A binder for this site on NADH dehydrogenase subunit E, from Phyllobacteriaceae, faced a mixed chemical problem. Aliphatic and aromatic side chains, which favor burial, lay among charged groups and loop backbone, which need polar partners once water is displaced. The binder was a helical miniprotein of 94 residues. All structures and changes in binding described here were computed, and none was checked by experiment.

Target sequence: MVEAPVGLQPEDFRQPASIERPETPDDLKAISRIGPKLEQVLNDLGIWTYGQIAGWTAEEVAWADDYLGFKGRIGRDDWIGQAAMLAGGN

Starting binder: SEADRDARIIERYIRRLEEAPGASEDELEAILDELIAEFEEDDDLYVVLHAMRYELREARARRGGGEDREEWARRYVRALRRVLRWVEEDDEEQ

Backbone model:
């Protein structure tokens, strides 16, 4: 069994809440290093808006990193901070 | 082109899977891991293949052990052929 980072175990990972496609989906590619295919994968998971990503908890970030095969990239690229800034623009 | 290169890589791994119909589930996952290693973390196919890997692992867990190896190998092939079609469709958009 591979141990998670200190204080967070794989059984604590939580899939982010999914929503249906909104009338005006956000352009997630505005977040640094999110390309069209990564946006499509996120959309398939029901992630459409900056507000959703800005609200992710540590458990949800860990789940998303694991799902996408990342080793902490969401934190390194600060998706939550970028999404919060973009959400504030509307 | 990059799409042609990506398609050739995926086709090579589909062939490996088709030529090993008795592969164990662990061997199938190892082959998929080798395919994923062809791509960098910032490559779009990396995340697509990892999402696929996650979904296949979840399907394996729900069915439990003892599945027909050839049926499971065919499931991997079908999954990779969906990715291949997607790569080819993306290229046509350009």

At the outset, binder helix 3 lay across the target's L38, W63, Y67, L68 and F70. Binder E41 reached the target's R73 and R76 from the preceding loop, and binder D90, in helix 4, paired with the target's K37. Each design was made from the best so far, the parent sequence, and compared with it.

## Design 1: Positions 46, 51 and 55

Y to K at position 46, A to R at 51 and E to K at 55 were together computed to be highly unfavorable. No reliable complex emerged. In the parent sequence, Y46 had hydrogen-bonded to the target's G69 backbone, A51 had rested against its Y67, and E55 had hydrogen-bonded to that tyrosine. Three long cations probably suited this largely uncharged surface poorly.

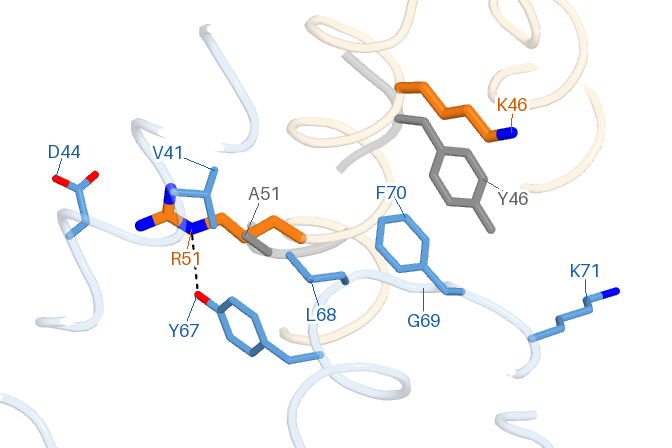
A to R at 51 and Y to K at 46 near target Y67, G69 and F70, with old side chains gray, new ones orange and target residues blue. The close-ups each come from a single predicted structure, whose polar contacts are dashed; a bond that most other predictions lack is treated as absent in the text.

## Design 2: Positions 42, 46 and 50

With D to Q at position 42, Y to S at 46 and H to E at 50, the binder underperformed badly in silico. Its placement became uncertain. Loop residue D42 had only grazed the target's R73, but the rings of Y46 and H50 had covered target residues L68 to F70, a role that a short serine and a charged glutamate may not have filled.

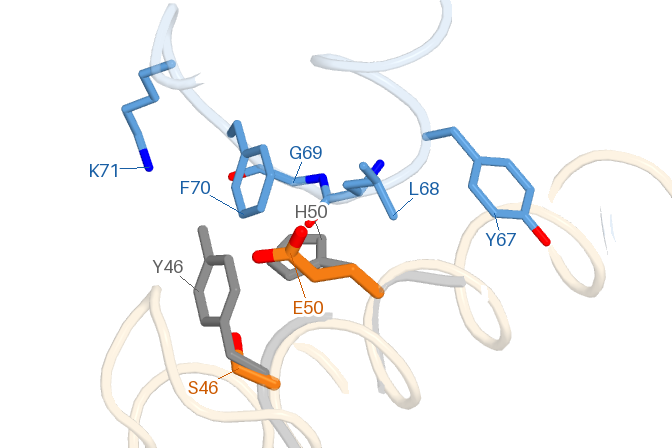
H to E at 50 and Y to S at 46, overlaid on the earlier pose beside target L68, G69 and F70.

## Design 3: Positions 41, 54 and 55

E to L at position 41, Y to H at 54 and E to L at 55 were expected to reduce affinity sharply. The model found no convincing pose. Leucine could reproduce neither E41's salt bridge to the target's R76 nor E55's hydrogen bond to its Y67. Histidine also offered less reach than Y54, which had packed against target W63 and Y67 and hydrogen-bonded to the tryptophan.

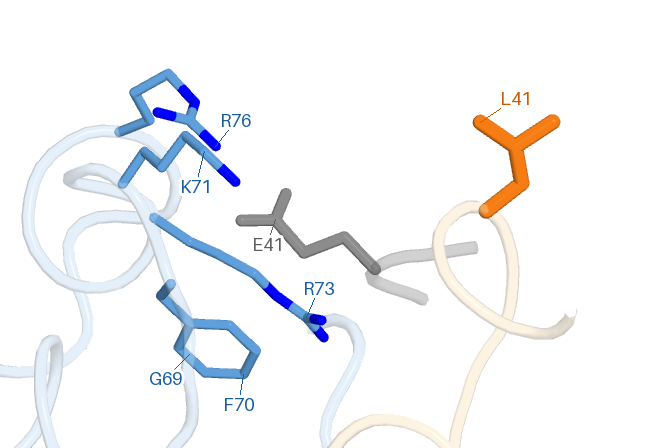
E to L at 41, superposed on the earlier pose near target F70, K71, R73 and R76.

## Design 4: Positions 48, 58 and 87

The combination of V to A at position 48, E to R at 58 and V to T at 87 outperformed the parent sequence in silico and replaced it. A48 gave up valine's contact with the target's K37 and just brushed its V41, against which binder W86 now packed. R58 gained a hydrogen bond to the target's Q15, while T87 made no lasting contact. Binder E41 lost its bonds to target R73 and R76, and binder D44 eased away from K37. The smaller residue at 48 may have let the surfaces settle differently, but no mutation was tested alone.

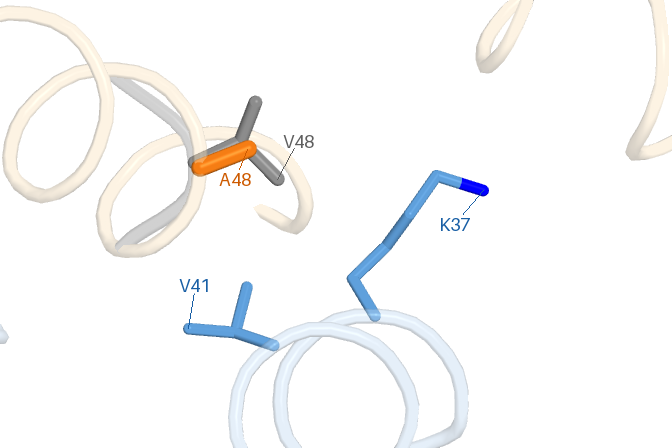
V to A at 48, with target K37 and V41.

## Design 5: Positions 45, 54 and 55

L to Q at position 45, Y to A at 54 and E to Y at 55 gave a design far inferior by the score. It had no dependable binding mode. L45 had lain against the target's K37, and Y54 and E55 had engaged its W63 and Y67. An aromatic ring one position along apparently could not make up for the losses.

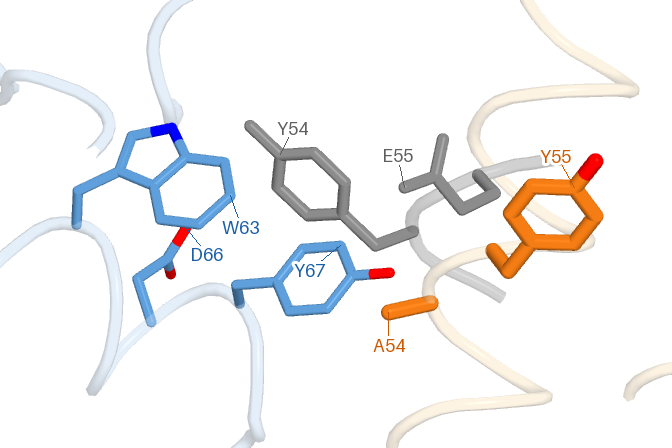
Y to A at 54 and E to Y at 55, beside target W63, D66 and Y67.

## Design 6: Positions 41, 44 and 55

A steep fall in affinity was predicted for E to R at position 41, D to I at 44 and E to K at 55. No pose was trustworthy. E41 had touched the target's F70, binder D44 had skimmed its K37, and E55 had bonded to its Y67. Exchanging three acids for two bases and a hydrocarbon plausibly worked against a site bordered by lysine and arginine.

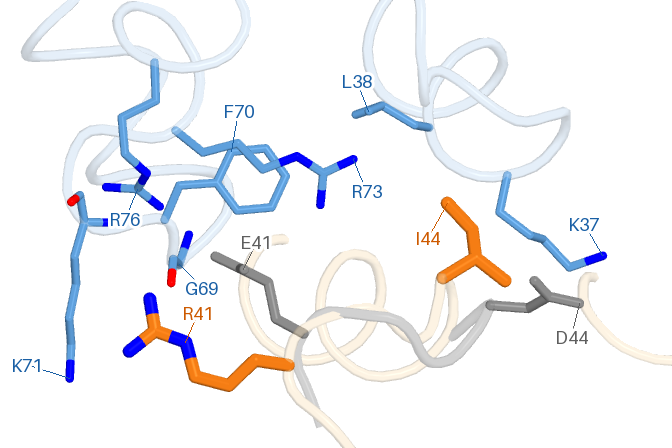
E to R at 41 and D to I at 44, placed on the earlier pose near target K37, F70 and R73.

## Design 7: Positions 41, 54 and 55

E to G at position 41, Y to E at 54 and E to K at 55 also underperformed severely in silico. The binder could not be placed with confidence. Glycine left no side chain to meet the target's F70, glutamate offered no ring to its W63, and lysine could not accept a hydrogen bond from its Y67.

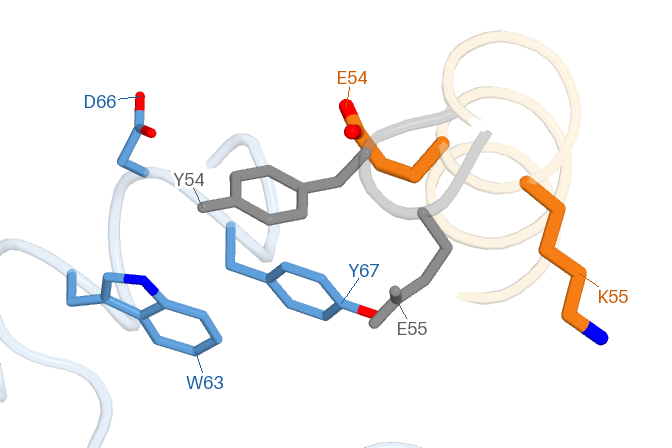
Y to E at 54 and E to K at 55, with target W63, D66 and Y67.

## Design 8: Positions 46, 50 and 72

Y to S at position 46, H to N at 50 and W to A at 72 were computed to be strongly unfavorable. The complex was again unresolved. As in design 2, both rings over the target's G69 were gone. Binder W72 had no persistent target contact, but removing so large a group from helix 4 could have loosened the fold.

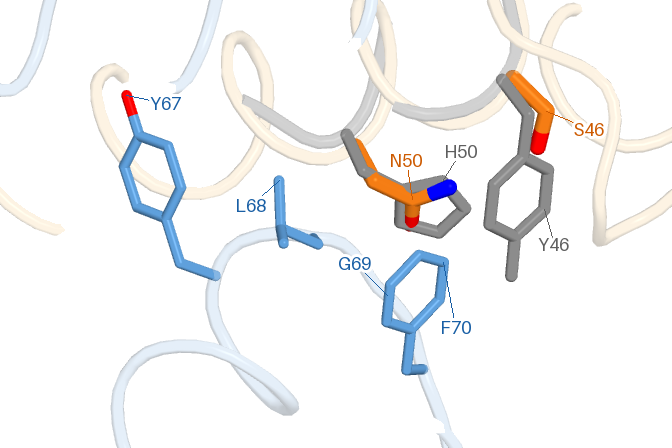
H to N at 50 and Y to S at 46, near target L68, G69 and F70.

## Design 9: Positions 45, 46 and 90

L to I at position 45, Y to F at 46 and D to S at 90 proved inferior by the score. F46 still covered the target's G69 and F70 but lacked the hydroxyl for the backbone hydrogen bond. The target's K37 lost both its packing with residue 45 and its salt bridge to residue 90. Binder R58 also released target Q15. Binder E41 regained its bonds to target R73 and R76, which apparently did not compensate.

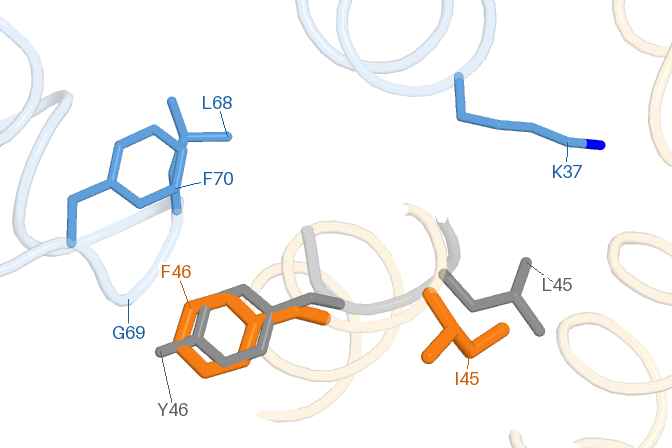
Y to F at 46 and L to I at 45, with target K37, G69 and F70.

## Design 10: Positions 47, 82 and 90

V to A at position 47, R to K at 82 and D to E at 90 were expected to enhance affinity, and all three were carried forward. A47 kept valine's contacts with the target's L38, L68 and F70, suggesting that a methyl group was enough. K82 formed a new salt bridge to the target's D44. The longer E90 retained the bridge to target K37 and added packing against that lysine and P36. Binder E41 left target F70, while binder D43 paired with target R33 and R73 and binder D44 met target G35. The gain could not be assigned to one mutation.

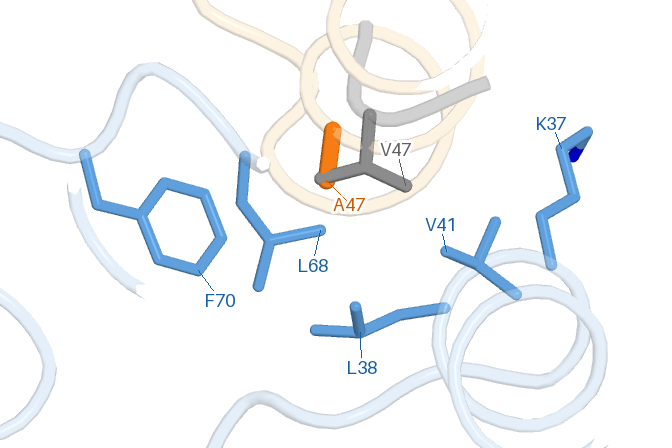
V to A at 47, among target L38, L68 and F70.

## Design 11: Positions 58, 86 and 87

R to Q at position 58, W to L at 86 and T to V at 87 were computed to be about neutral, so the parent sequence stayed. Q58 lost the hydrogen bond to the target's Q15. L86 kept tryptophan's contacts with target K37 and Q40 but not V41. V87 touched K37 as threonine now did, while binder A48 ceased to. The lost contacts seemed dispensable, unless other effects offset them.

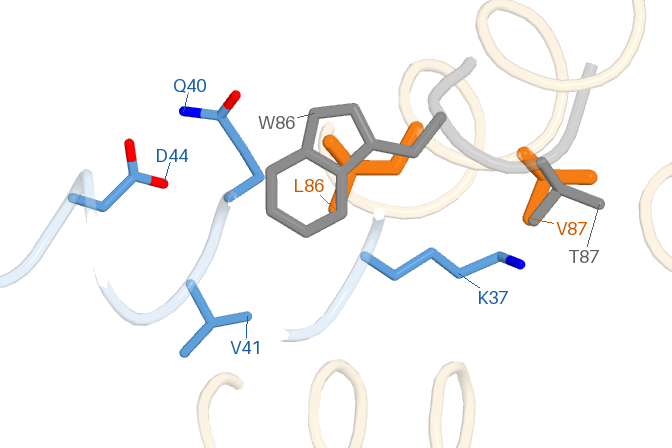
W to L at 86 and T to V at 87, beside target K37, Q40 and V41.

## Design 12: Positions 46, 54 and 90

After Y to E at position 46, Y to H at 54 and E to K at 90, the design was much inferior by the score. It yielded no credible pose. Both interface tyrosines, which had bonded to the target's G69 and W63, were gone, and a lysine replaced the acidic partner of its K37, where repulsion was likely.

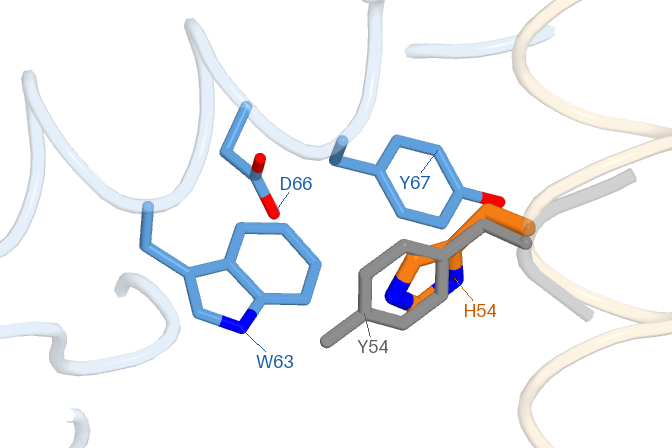
Y to H at 54, with target W63, D66 and Y67.

## Design 13: Positions 45, 54 and 90

L to Q at position 45, Y to R at 54 and E to H at 90 were expected to reduce affinity greatly. Q45 still lay against the target's K37. R54 left target W63 to form a salt bridge with D66 and hydrogen bonds to the D66 and Y67 backbone. H90 lost hold of the target, and binder D43 lost both arginine partners as E41 returned to the loop around target F70. The new polar bonds apparently fell short of replacing the old contacts.

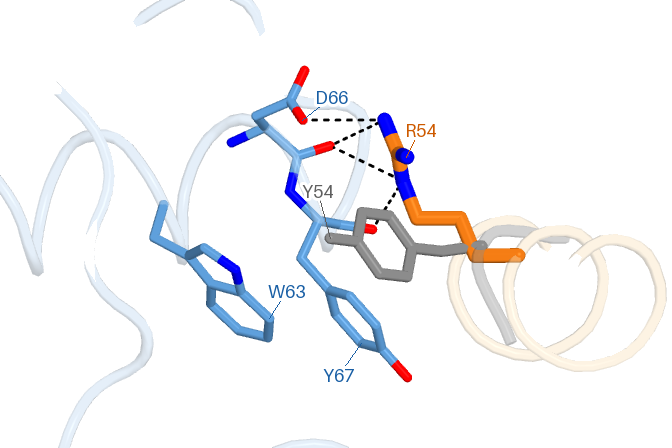
Y to R at 54, near target W63, D66 and Y67.

## Design 14: Positions 48, 55 and 90

A to K at position 48, E to R at 55 and E to L at 90 underperformed by a wide margin in silico. K48 reached the target's V41 and paired with its D44, and R55 preserved a hydrogen bond to its Y67. However, L90 could only pack against target K37, which also lost a salt bridge to binder D44. As in design 13, binder E41 re-engaged while D43 lost target R33 and R73. The added positive charge may have disfavored the parent sequence's arrangement.

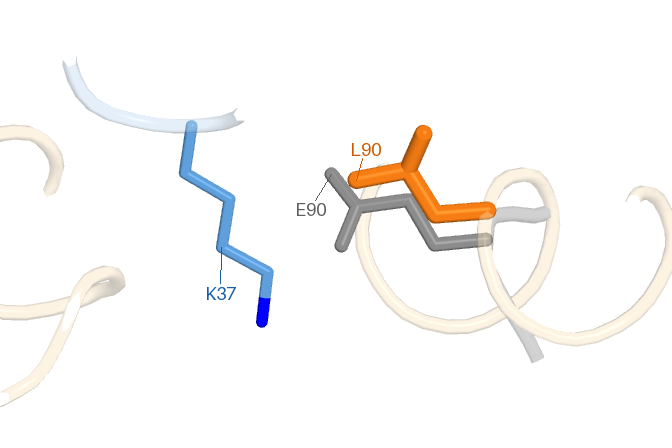
E to L at 90 beside target K37, with the old binder superposed on the new pose.

## Design 15: Position 45

L to M at position 45 was computed to be favorable and entered the parent sequence. Both residues packed against the target's K37, so the contacts did not explain the gain. Flexible, unbranched methionine may have fitted the lysine's hydrocarbon stem better.

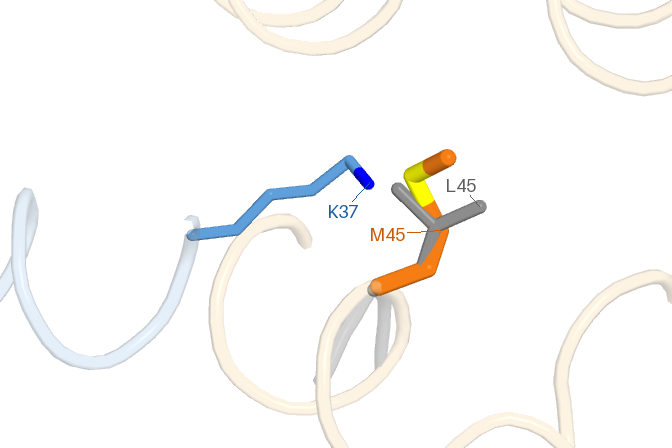
L to M at 45, against target K37.

## Design 16: Position 44

A drop in affinity was predicted for D to S at position 44. Binder D44 had packed along the target's G35, P36 and K37 and hydrogen-bonded to the backbone of K37 and L38. A carboxylate suits such a spot, where the start of a helix exposes amide NH groups. Serine made only glancing contact, and binder D43 lost target R73 and A47 lost target L38. New bonds from binder D42 to target R33, and from T87 and E90 to target K37, did not appear to repay these losses.

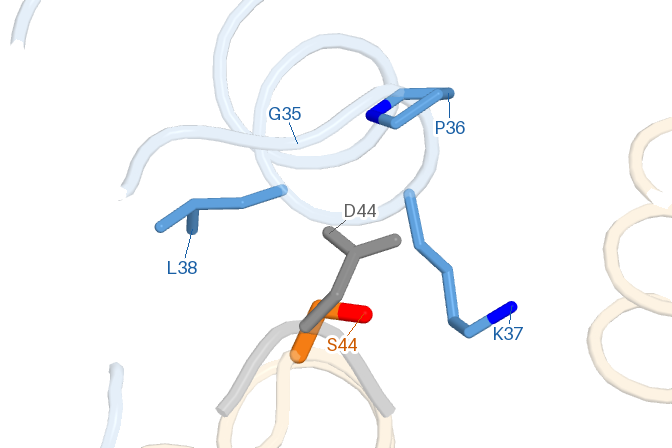
D to S at 44, with target G35, P36, K37 and L38.

## Design 17: Positions 3, 4 and 50

A to L at position 3, D to E at 4 and H to N at 50 were superior by the score and were adopted. In helix 1, L3 scarcely reached the target's K37 and E4 had no stable contact. N50 packed against target L68 and G69 as histidine had, while binder Y46 lost its hydrogen bond to G69 and its contact with F70. Nothing in these contacts accounted for the gain, but asparagine at 50 now seemed an unlikely sole cause of the result in design 8.

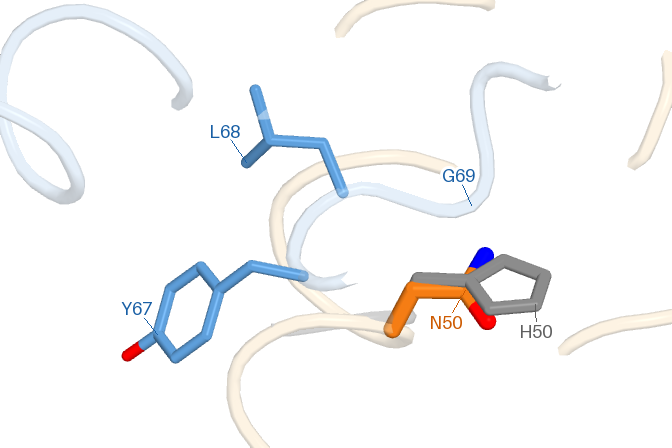
H to N at 50, beside target Y67, L68 and G69.

## Design 18: Position 43

D to E at position 43 performed on a par with the parent sequence in silico and was not kept. Glutamate preserved the salt bridges to the target's R33 and R73 and added packing against R73. These flexible arginines seemed to accept an acid of either length.

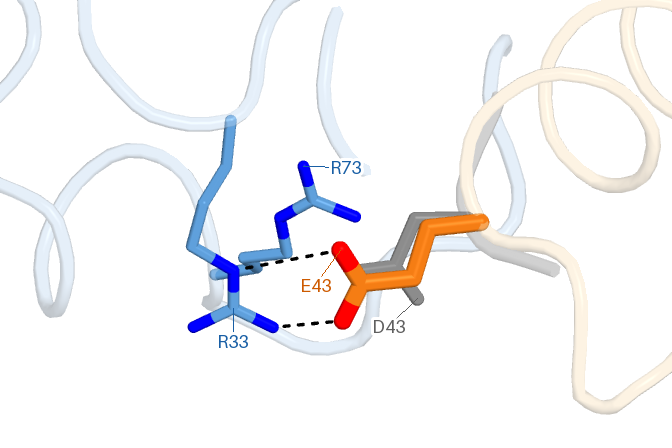
D to E at 43, with target R33 and R73.

## Design 19: Positions 43, 58 and 82

D to E at position 43, R to H at 58 and K to E at 82 were computed to be very unfavorable. E43 behaved as it had alone, pointing to the other two mutations. H58 lost the bond to the target's Q15, but so had Q58 at no clear net cost. The likelier cause was E82, which replaced the salt bridge to the target's D44 with a like charge.

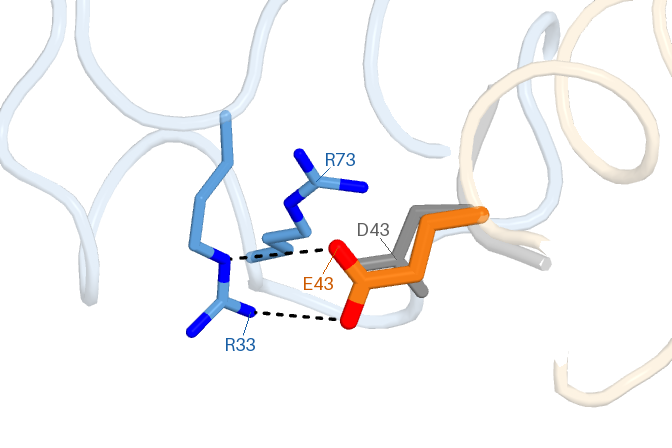
D to E at 43, shown near target R33 and R73.

## What the predictions favored

Design 17 was the best overall and far outperformed the starting binder in silico, with a confidently modelled interface. It combined the mutations of designs 4, 10, 15 and 17.

Final binder: SELERDARIIERYIRRLEEAPGASEDELEAILDELIAEFEEDDDMYAALNAMRYELRRARARRGGGEDREEWARRYVRALRKVLRWTEEEDEEQ

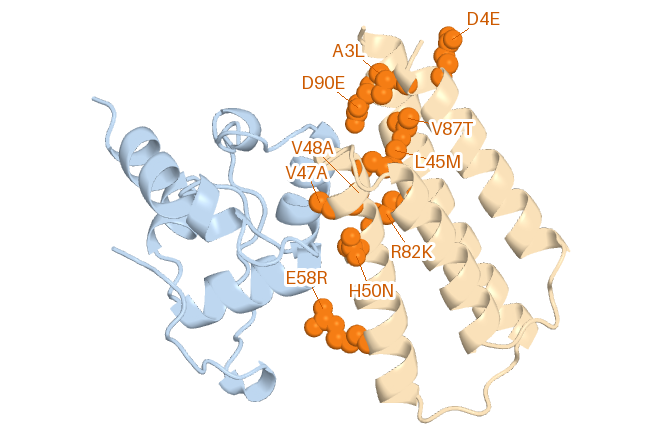
The final complex, with the target pale blue, the binder pale orange and side chains that differ from the start as orange spheres.

The predictions favored a compact nonpolar center on helix 3: alanines at 47, 48 and 51 against the target's L38, K37, V41 and neighboring aromatic rings, with methionine at 45 along K37. Beside it, Y46 and N50 covered target G69, and Y54 and E55 engaged target W63 and Y67. Every design that replaced Y46, Y54 or E55 fared worse, although always with other mutations present.

Around this center, the models preferred matched polar groups: aspartate at 44 for the target's K37 and L38 backbone, either acid at 43 for its R33 and R73, glutamate at 90 for its K37, and lysine at 82 for its D44. Positions 58 and 86 appeared more forgiving. The changes to avoid, by these predictions, were shortening binder D44 to serine, removing or reversing the charges at 82 and 90, and giving up the tyrosines or crowding the center with cations, even where a new salt bridge formed.